A surface that mixes oily side chains with carboxylates and exposed backbone poses a chemical problem: a binder gains by covering the nonpolar parts, but must repay each polar group it strips of water. Such a surface was presented by a lumazine-binding protein from an unclassified Mesorhizobium (possibly one domain of it), and the binder was a nanobody. All structures and outcomes here were computed, and none was measured in an assay.

Target sequence: MRAAFHPRASIIGNFQGAVEWLSVDAYVGEVMGAGLPPNTSPNWTVASLDITGDAATVKVEDEFGTTRFTDYLSLLKIAGEWKIVIKLYHLHH

Starting nanobody: QVQLVESGGGLVQAGGSLRLSCAASGRTSSIQSMGWFRQAPGKEREFVAVVFWRSGVTDYAHSVKGRFTISRDNAKNTVYLQMNSLKPEDTAVYYCAVKAWDEDDRLQAYWGQGTQVTVSS

Predicted starting complex, target first:
């Protein structure tokens, strides 16, 4: 969801022992450029949401094929729109 | 399921250049991205550069941006790292990494054995 990200947002997580620290452009390229396995529909649910004024945190459970992530999103409301400024993920095994 | 072979490391003087190569074999039809990490003695392994396989989008660690260039040859399943303007702090073991979907549709990381780069002052 590119429109939901602030252009200077970071996507951060430990991928099987290596910490990644990606720009939005790189992250969008990963999702769009690599594709998903055939016949895979991504699933996601909001596990929690906490809003204070123009700041929020959201915990999301993602599934892509058999790959599951828990994402912690930090958001800021800018010009009436919520933008993700950090996505911190945990890769499940 | 994916094997990686790195080459091109060595000793070079500060300001010099070096080109690393990494070839993937095995189950290569599902490569999502290929890239490089490095680890200096006593430090954590750190991200250097990545290229996403279908789109060609690249990203770099801030410390190497403008000096290092990652590129790919999809036909050979090979990624390259051109390292210019090398500094002693670039001294490390450089590891090739690939992310690929396995037969169970899990995204997995695979690693090379590493190649030593030493930059003398």
């Amino acid at each position: 969801m590119r429109a939901a990200f602030h252009p200077r947002a970071s996507i951060i997580g430990n991928f099987q022992g290596a910490v990644e620290w990606l720009s939005v452009d790189a992250y969008v390229g990963e999702v769009m450029g690599a594709g998903l396995p055939p016949n895979t529909s991504p699933n996601w649910t909001v596990a929690s949401l906490d809003i204070t004024g123009d700041a929020a945190t959201v915990k999301v459970e993602d599934e892509f094929g058999t790959t599951r992530f828990t994402d912690y999103l930090s958001l800021l409301k800018i010009a009436g729109e919520w933008k993700i400024v950090i996505k911190l993920y945990h890769l499940h095994h | 399921q994916v094997q990686l072979v790195e080459s091109g490391g060595g000793l070079v003087q500060a300001g010099g250049s070096l080109r690393l190569s990494c070839a993937a074999s095995g189950r290569t039809s599902s490569i999502q991205s290929m890239g490089w990490f490095r680890q200096a003695p006593g430090k954590e392994r750190e991200f250097v550069a990545v290229v996403f396989w279908r789109s060609g989008v690249t990203d770099y660690a801030h410390s190497v941006k403008g000096r290092f260039t990652i590129s790919r040859d999809n036909a050979k399943n090979t990624v390259y790292l051109q390292m210019n303007s090398l500094k002693p702090e670039d001294t490390a073991v450089y590891y090739c990494a690939v992310k690929a979907w396995d037969e169970d549709d899990r995204l997995q990381a695979y690693w090379g054995q590493g190649t030593q780069v030493t930059v003398s002052s």

Numbering ran sequentially along each chain, without an antibody scheme. Every mutation was made in the nanobody, on the best design so far, called the template.

The first mutant combined p.Ser55Arg in CDR2 with p.Ala109Met in CDR3. Neither old residue had assignable contacts, because the starting design could not be docked reliably. The pair yielded a binder predicted to grip the target more firmly, and it became the template. Arg55 lay against target Glu30 and hydrogen-bonded to it through its own backbone, while Met109 rested on target Phe15 and Gln16, with a backbone bond to the latter. Longer side chains plausibly gave both loops a foothold.

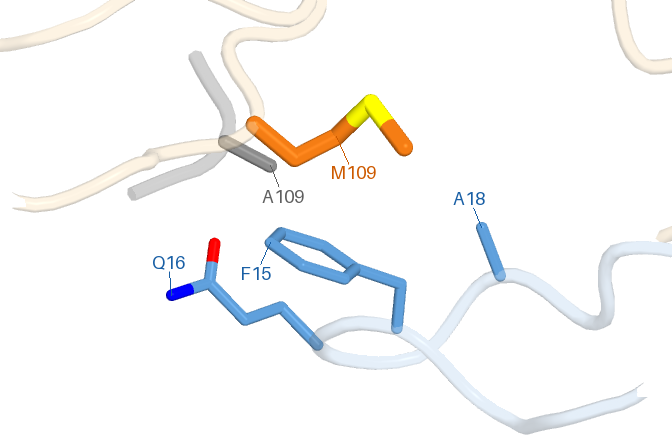
The p.Ala109Met site beside target Phe15, Gln16 and Ala18, with the old side chain gray, the new one orange and target residues blue. Dashes in these pictures mark polar contacts in a single prediction; the text follows the consensus of the predictions, so the two can differ.

Next came p.Asp59Gln, p.Arg106Leu and p.Gln108Ser. In CDR2, Asp59 had hydrogen-bonded to the side chain and backbone of target Ser23; in CDR3, Arg106 had leaned on target Thr66 and Gln108 had bonded to target Gln16. Carrying these mutations, the binder was predicted to be far weaker than the template. No dependable pose remained, perhaps because several polar contacts were disturbed at once.

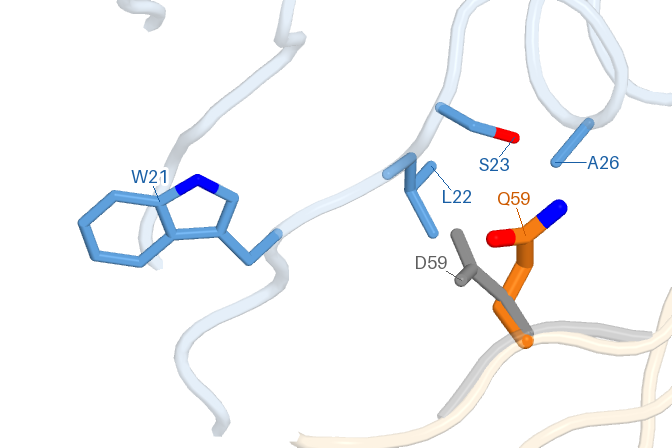
The p.Asp59Gln site, overlaid on the template's pose, near target Leu22, Ser23 and Ala26.

With p.Gly56Arg and p.Asp59Glu, a glycine that grazed target Glu30 changed along with that same aspartate. Predicted affinity stayed about the same, and the template was kept. Arg56 remained peripheral, while Glu59 preserved both bonds to target Ser23 and touched target Ala26, although a few contacts elsewhere lapsed. A carboxylate of either length apparently served.

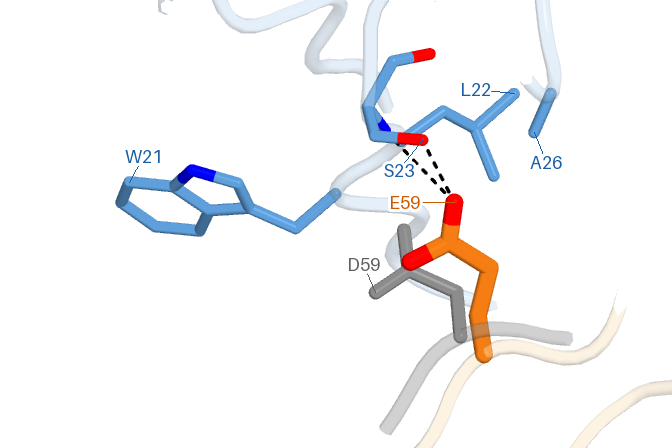
The p.Asp59Glu site with target Trp21, Leu22, Ser23 and Ala26.

The mutations p.Val57Ala and p.Gln108Leu removed a valine seated on target Ala26 and Glu30 and the amide bonded to target Gln16. They yielded a binder expected to hold about as firmly, and were not retained. Ala57 made a backbone bond to target Glu30. Leu108 only brushed the surface, but the backbone of binder Leu107 now bonded to target Gln16, possibly compensating.

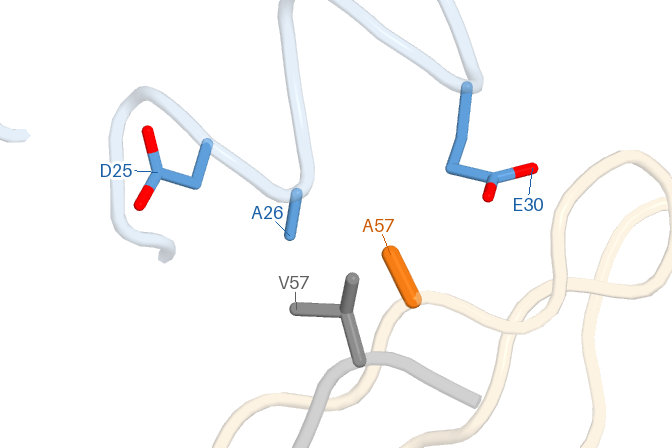
The p.Val57Ala site with target Asp25, Ala26 and Glu30.

Then p.Gln32Tyr replaced a CDR1 residue scarcely reaching target Val31, and p.Arg106Tyr replaced the arginine on target Thr66. Carrying both, the binder was modelled as stronger and became the template. Tyr32 hydrogen-bonded to target Glu30 and met target Phe64. Tyr106 lay on target Thr67 and His93, bonding to the backbone of target His92 and, through its own backbone, to target Thr66. A ring with a hydroxyl probably suited these mixed surfaces, though neither tyrosine could be credited alone.

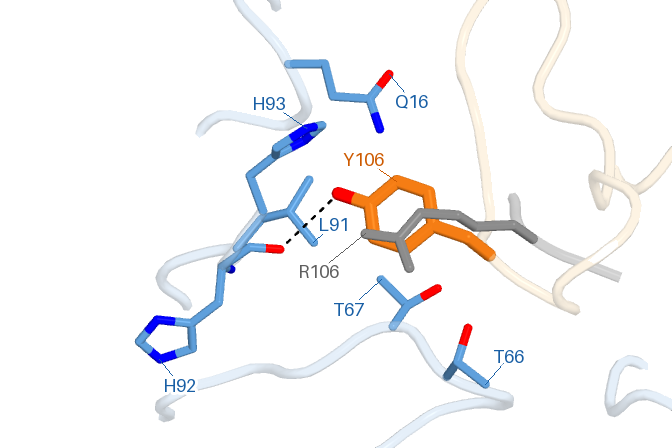
The p.Arg106Tyr site with target Thr66, Thr67, His92 and His93.

Another mutant joined p.Tyr32His, p.Asp59Pro and p.Leu107His. Besides the tyrosine on target Glu30 and Phe64 and the aspartate on target Ser23, it altered a leucine nestled against target Phe15 and Phe64. Predicted affinity fell sharply, and the complex lost its defined arrangement. Proline cannot replace a carboxylate's bonds, and histidine may have been too polar for the phenylalanines.

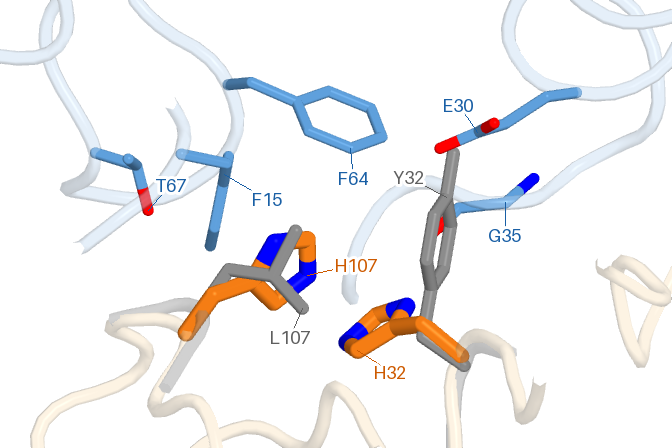
The p.Leu107His and p.Tyr32His sites, overlaid on the template's pose, with target Phe15, Glu30 and Phe64.

The set p.Tyr32Arg, p.Phe52Trp and p.Lys99Pro changed that tyrosine again, a CDR2 ring on target Ala26 and Glu30, and a CDR3 lysine that touched target Phe15 and formed a salt bridge with target Glu20. It yielded a binder predicted to grip far less firmly, with no credible pose. Losing the ion pair while constraining the loop with proline was one possible cause.

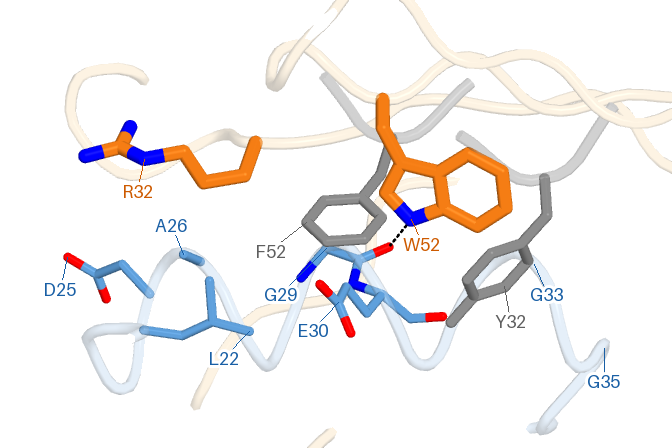
The p.Phe52Trp and p.Tyr32Arg sites with target Ala26, Gly29 and Glu30.

In p.Tyr32Val, p.Val57Tyr and p.Leu107Arg, both residues contacting target Phe64 at these positions changed, along with the valine on target Ala26. So mutated, the binder was expected to be much weaker, and it could not be placed reliably. A charge beside the phenylalanines or crowding at position 57 might have been responsible.

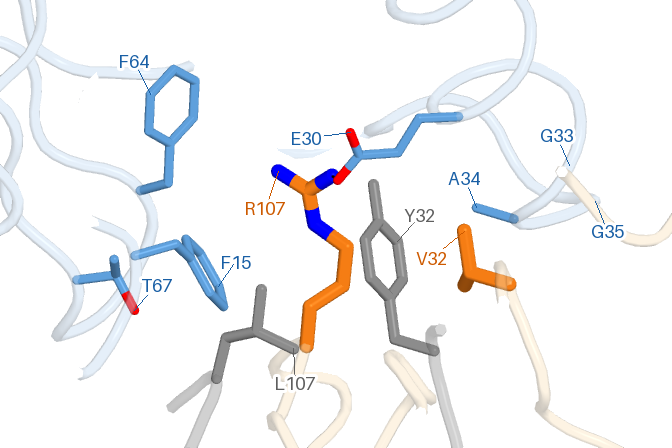
The p.Leu107Arg and p.Tyr32Val sites with target Phe15, Glu30 and Phe64.

The pair p.Asp105Tyr and p.Leu107Glu acted within CDR3, where Asp105 had touched target Pro37 and made backbone bonds to target Thr66, and Leu107 had covered the phenylalanines. Computed affinity dropped steeply, leaving no settled pose. Burying a carboxylate against aromatic rings would be costly, though the new tyrosine could also have distorted the loop.

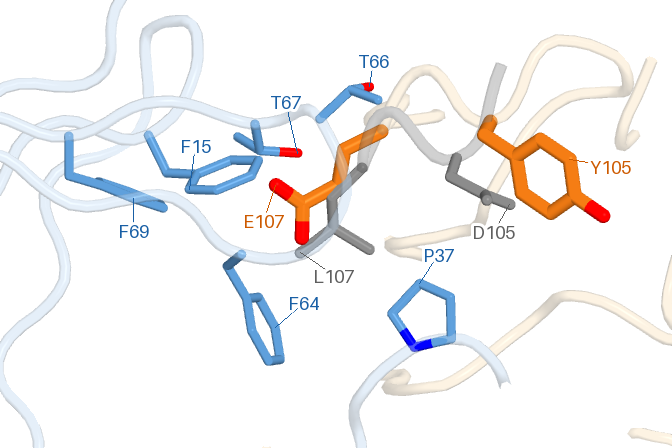
The p.Asp105Tyr and p.Leu107Glu sites, overlaid on the template's pose, with target Phe15, Pro37, Phe64 and Thr66.

Two amides entered with p.Lys99Gln and p.Leu107Gln, replacing the partner of target Glu20 and the leucine, both of which had touched target Phe15. They yielded a far looser predicted grip and no trustworthy docking. Glutamine presumably supplied neither the charge of one nor the oily surface of the other.

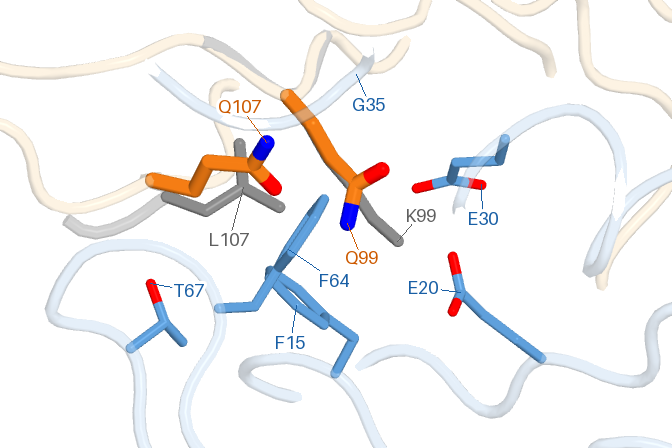
The p.Leu107Gln and p.Lys99Gln sites, overlaid on the template's pose, with target Phe15, Glu20 and Phe64.

The combination p.Tyr32Gly, p.Asp59Gly and p.Asp105Asn reached all three loops, at their contacts with target Glu30 and Phe64, Ser23, and Thr66, respectively. Carrying it, the binder was predicted to be far weaker, and its placement became uncertain. The glycines deleted two interacting side chains, probably a greater loss than the mild change to asparagine.

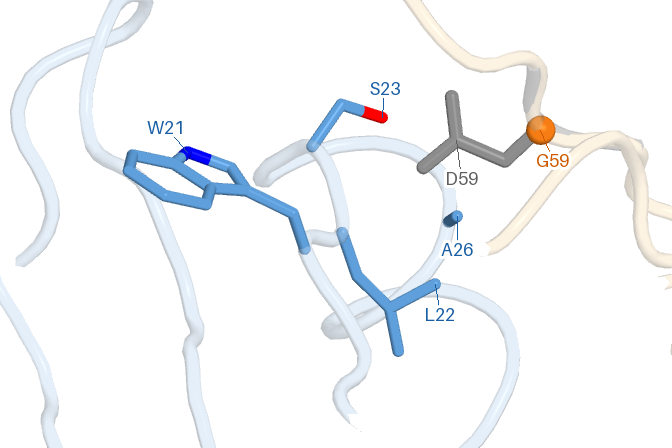
The p.Asp59Gly site, overlaid on the template's pose, near target Leu22, Ser23 and Ala26.

With p.Asp59Ile and p.Leu107Glu, the residue bonded to target Ser23 turned oily and the one on target Phe15 and Phe64 turned acidic. Predicted affinity went down heavily, without a convincing complex. Each side chain seemed to offer the opposite of what its neighbors needed.

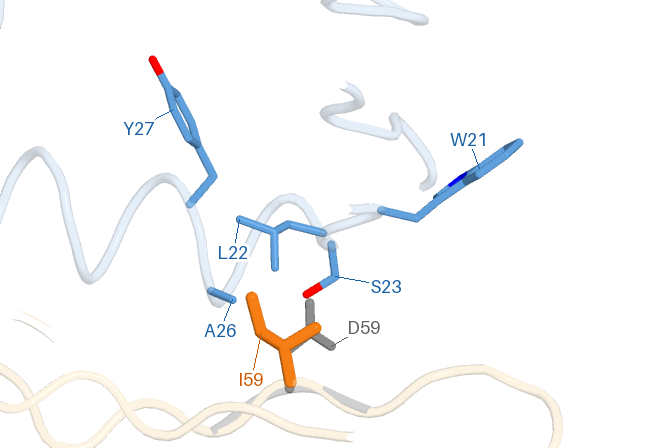
The p.Asp59Ile site, overlaid on the template's pose, near target Leu22, Ser23 and Ala26.

Next, p.Phe52Tyr and p.Val57Ser added hydroxyls at two positions resting on target Ala26, while p.Gln108Tyr removed the amide bonded to target Gln16. These yielded a binder modelled to grip more firmly, which became the template. Tyr52 kept the ring's contacts, Tyr108 hardly touched the target, and Ser57 hydrogen-bonded to target Glu30. Binder Arg55 regained its hold on that glutamate as binder Tyr32 let go. A small donor beside the carboxylate was a plausible, though unisolated, source of the gain.

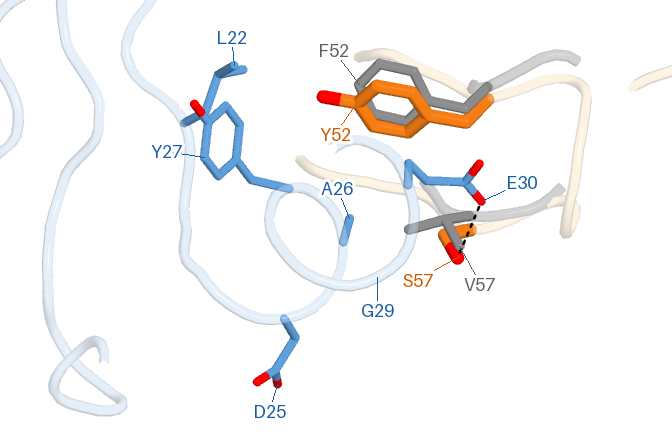
The p.Phe52Tyr and p.Val57Ser sites with target Ala26, Gly29 and Glu30.

The mutations p.Gly56Ile and p.Tyr106Arg changed the glycine skirting target Glu30 and the tyrosine contacting target Thr66, Thr67 and His92. Carrying them, the binder was expected to be far weaker. Ile56 found no lasting partner, and Arg106 kept the bond to target Thr66 but traded target Thr67 and His92 for His93. Binder Ser57 also lost target Glu30, so either loop could have borne the cost.

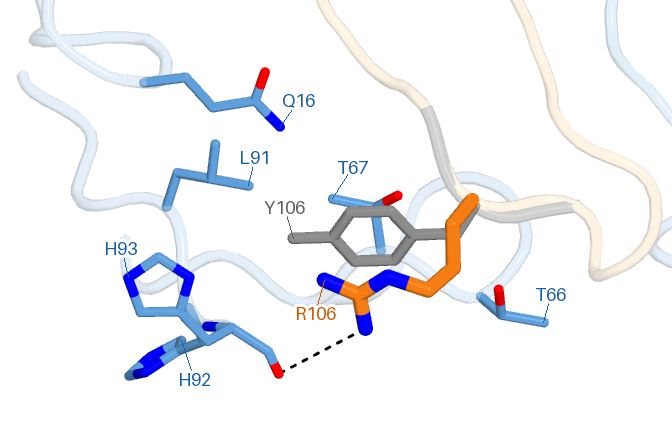
The p.Tyr106Arg site with target Thr66, Thr67, His92 and His93.

In p.Tyr52Phe and p.Arg55Thr, the old residues had both lain on target Glu30, the tyrosine also on target Ala26. Predicted affinity went down. Phe52 made the same contacts, but Thr55 only skimmed target Gly29 and Gly33, and binder Ser57 again lost the glutamate. The long arginine may have helped hold CDR2 in position.

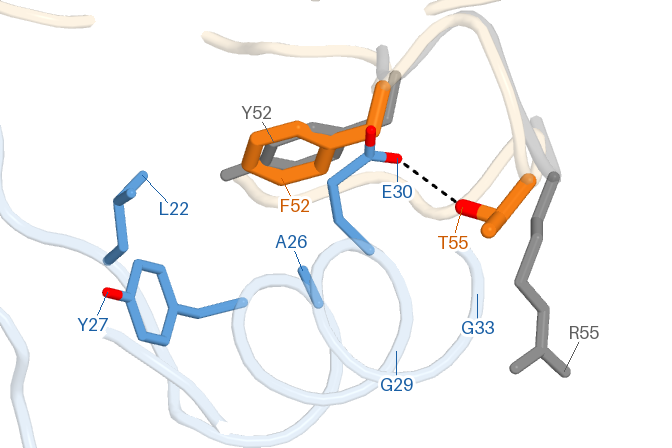
The p.Tyr52Phe and p.Arg55Thr sites with target Ala26, Gly29, Glu30 and Gly33.

The pair p.Asp59Leu and p.Leu107Tyr revisited the contacts with target Ser23 and with target Phe15 and Phe64. It yielded a binder predicted to hold much less firmly, with no reliable pose. Leucine could not accept the serine's hydrogen bonds, and tyrosine may have fitted poorly between the rings.

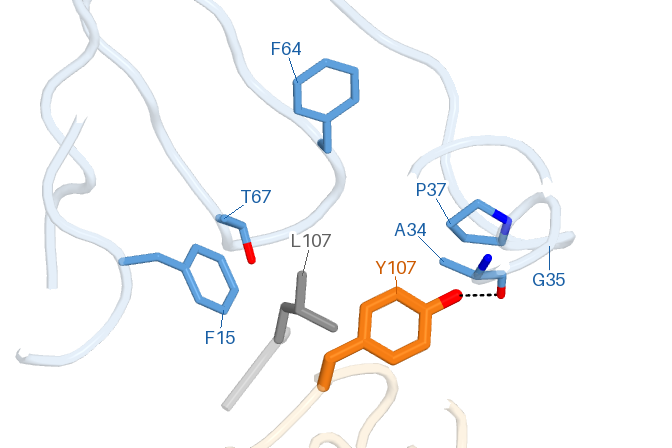
The p.Leu107Tyr site with target Phe15, Pro37 and Phe64.

Then p.Trp53Arg and p.Thr58Leu altered two CDR2 residues, one without a persistent target contact and one just reaching target Ala26. Carrying them, the binder was computed to be stronger and became the template. Neither new side chain engaged the target further, so their contacts did not explain the gain. An effect on loop shape was possible, since binder Arg54 newly reached target Met32 and Leu36, and binder Tyr32 bonded to the backbone of target Glu30.

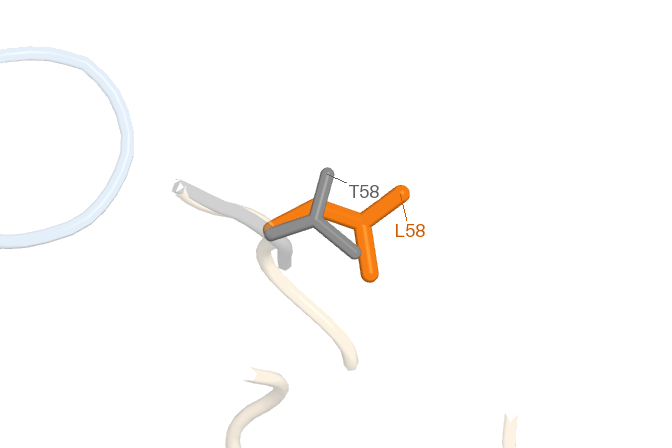
The p.Thr58Leu site, with no target residue near enough to be drawn.

The set p.Ser57Tyr, p.Asp59Met and p.Tyr106Ser replaced residues hydrogen-bonded to target Glu30, Ser23 and His92, respectively. Predicted affinity fell greatly, and no clear pose emerged. Bulk at 57, a missing carboxylate at 59 and a missing ring at 106 were all plausible causes.

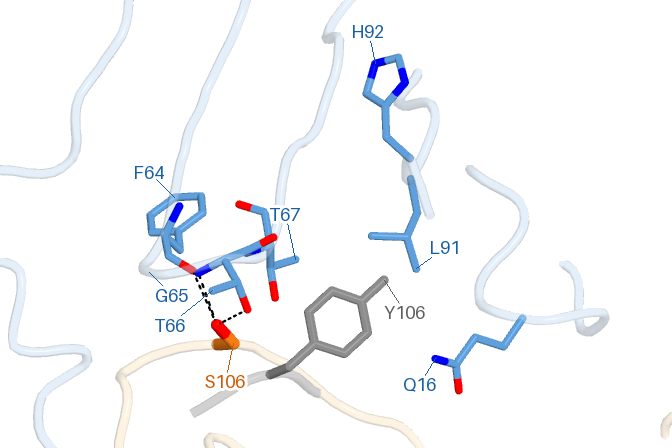
The p.Tyr106Ser site with target Thr66, Thr67 and His92.

With p.Tyr32His, p.Ser57Leu and p.Tyr108Trp, the changes fell on the tyrosine contacting target Glu30 and Phe64, the serine on target Ala26 and Glu30, and a marginal ring near target Phe15. They yielded a binder expected to grip less firmly. His32 kept the tyrosine's contacts and Trp108 stayed marginal, but Leu57 merely grazed target Gly29 and Gly33, and binder Tyr52 shifted. Leucine was probably too large for the serine's place.

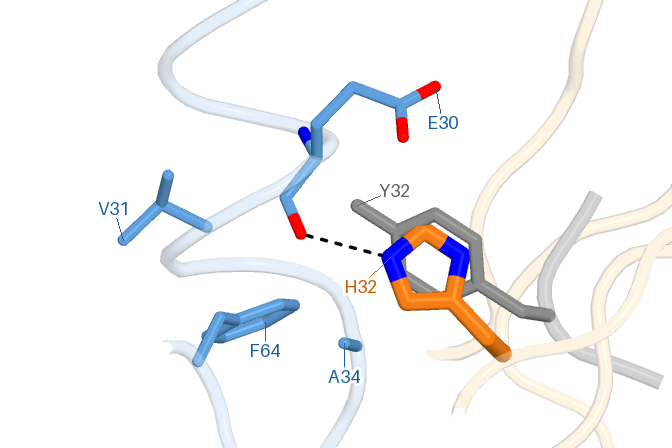
The p.Tyr32His site with target Glu30, Val31, Ala34 and Phe64.

The best design was therefore the template completed by p.Trp53Arg and p.Thr58Leu, with a confidently modelled interface and far better predicted binding than the start.

Final nanobody: QVQLVESGGGLVQAGGSLRLSCAASGRTSSIYSMGWFRQAPGKEREFVAVVYRRRGSLDYAHSVKGRFTISRDNAKNTVYLQMNSLKPEDTAVYYCAVKAWDEDDYLYMYWGQGTQVTVSS

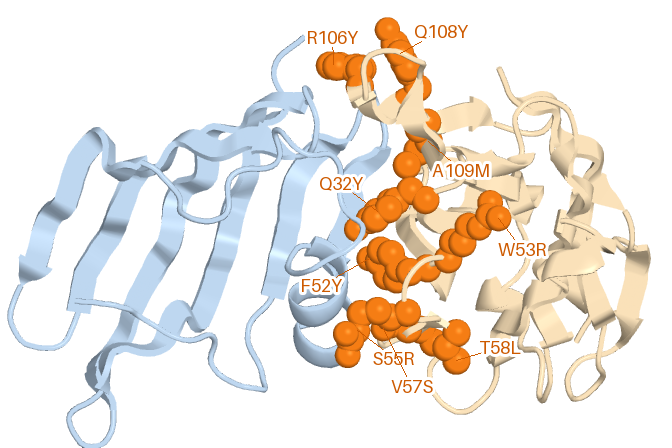
The whole final complex, with the target pale blue, the binder pale orange and side chains differing from the start as orange spheres.

The predictions favored a binder that surrounded target Glu30 with a salt bridge from Arg54, a long Arg55, a small residue such as Ser57, and aromatic rings at 32 and 52. They favored a carboxylate at binder position 59 for target Ser23, Lys99 for target Glu20, and nonpolar Leu107, Met109 and Trp101 over target Phe15 and Phe64. Binder Tyr106 and the backbone of residues 104 to 106 held the target loop around Thr66, while framework Phe37, Phe47 and Trp111 covered target Ala18 and Leu22. Binder position 108 tolerated varied side chains.

The changes to avoid were loss of the charge at 59 or 99, polar or aromatic replacements for Leu107, and bulk at 57. Because mutations always came in groups, these preferences remained inferences from recurring predictions.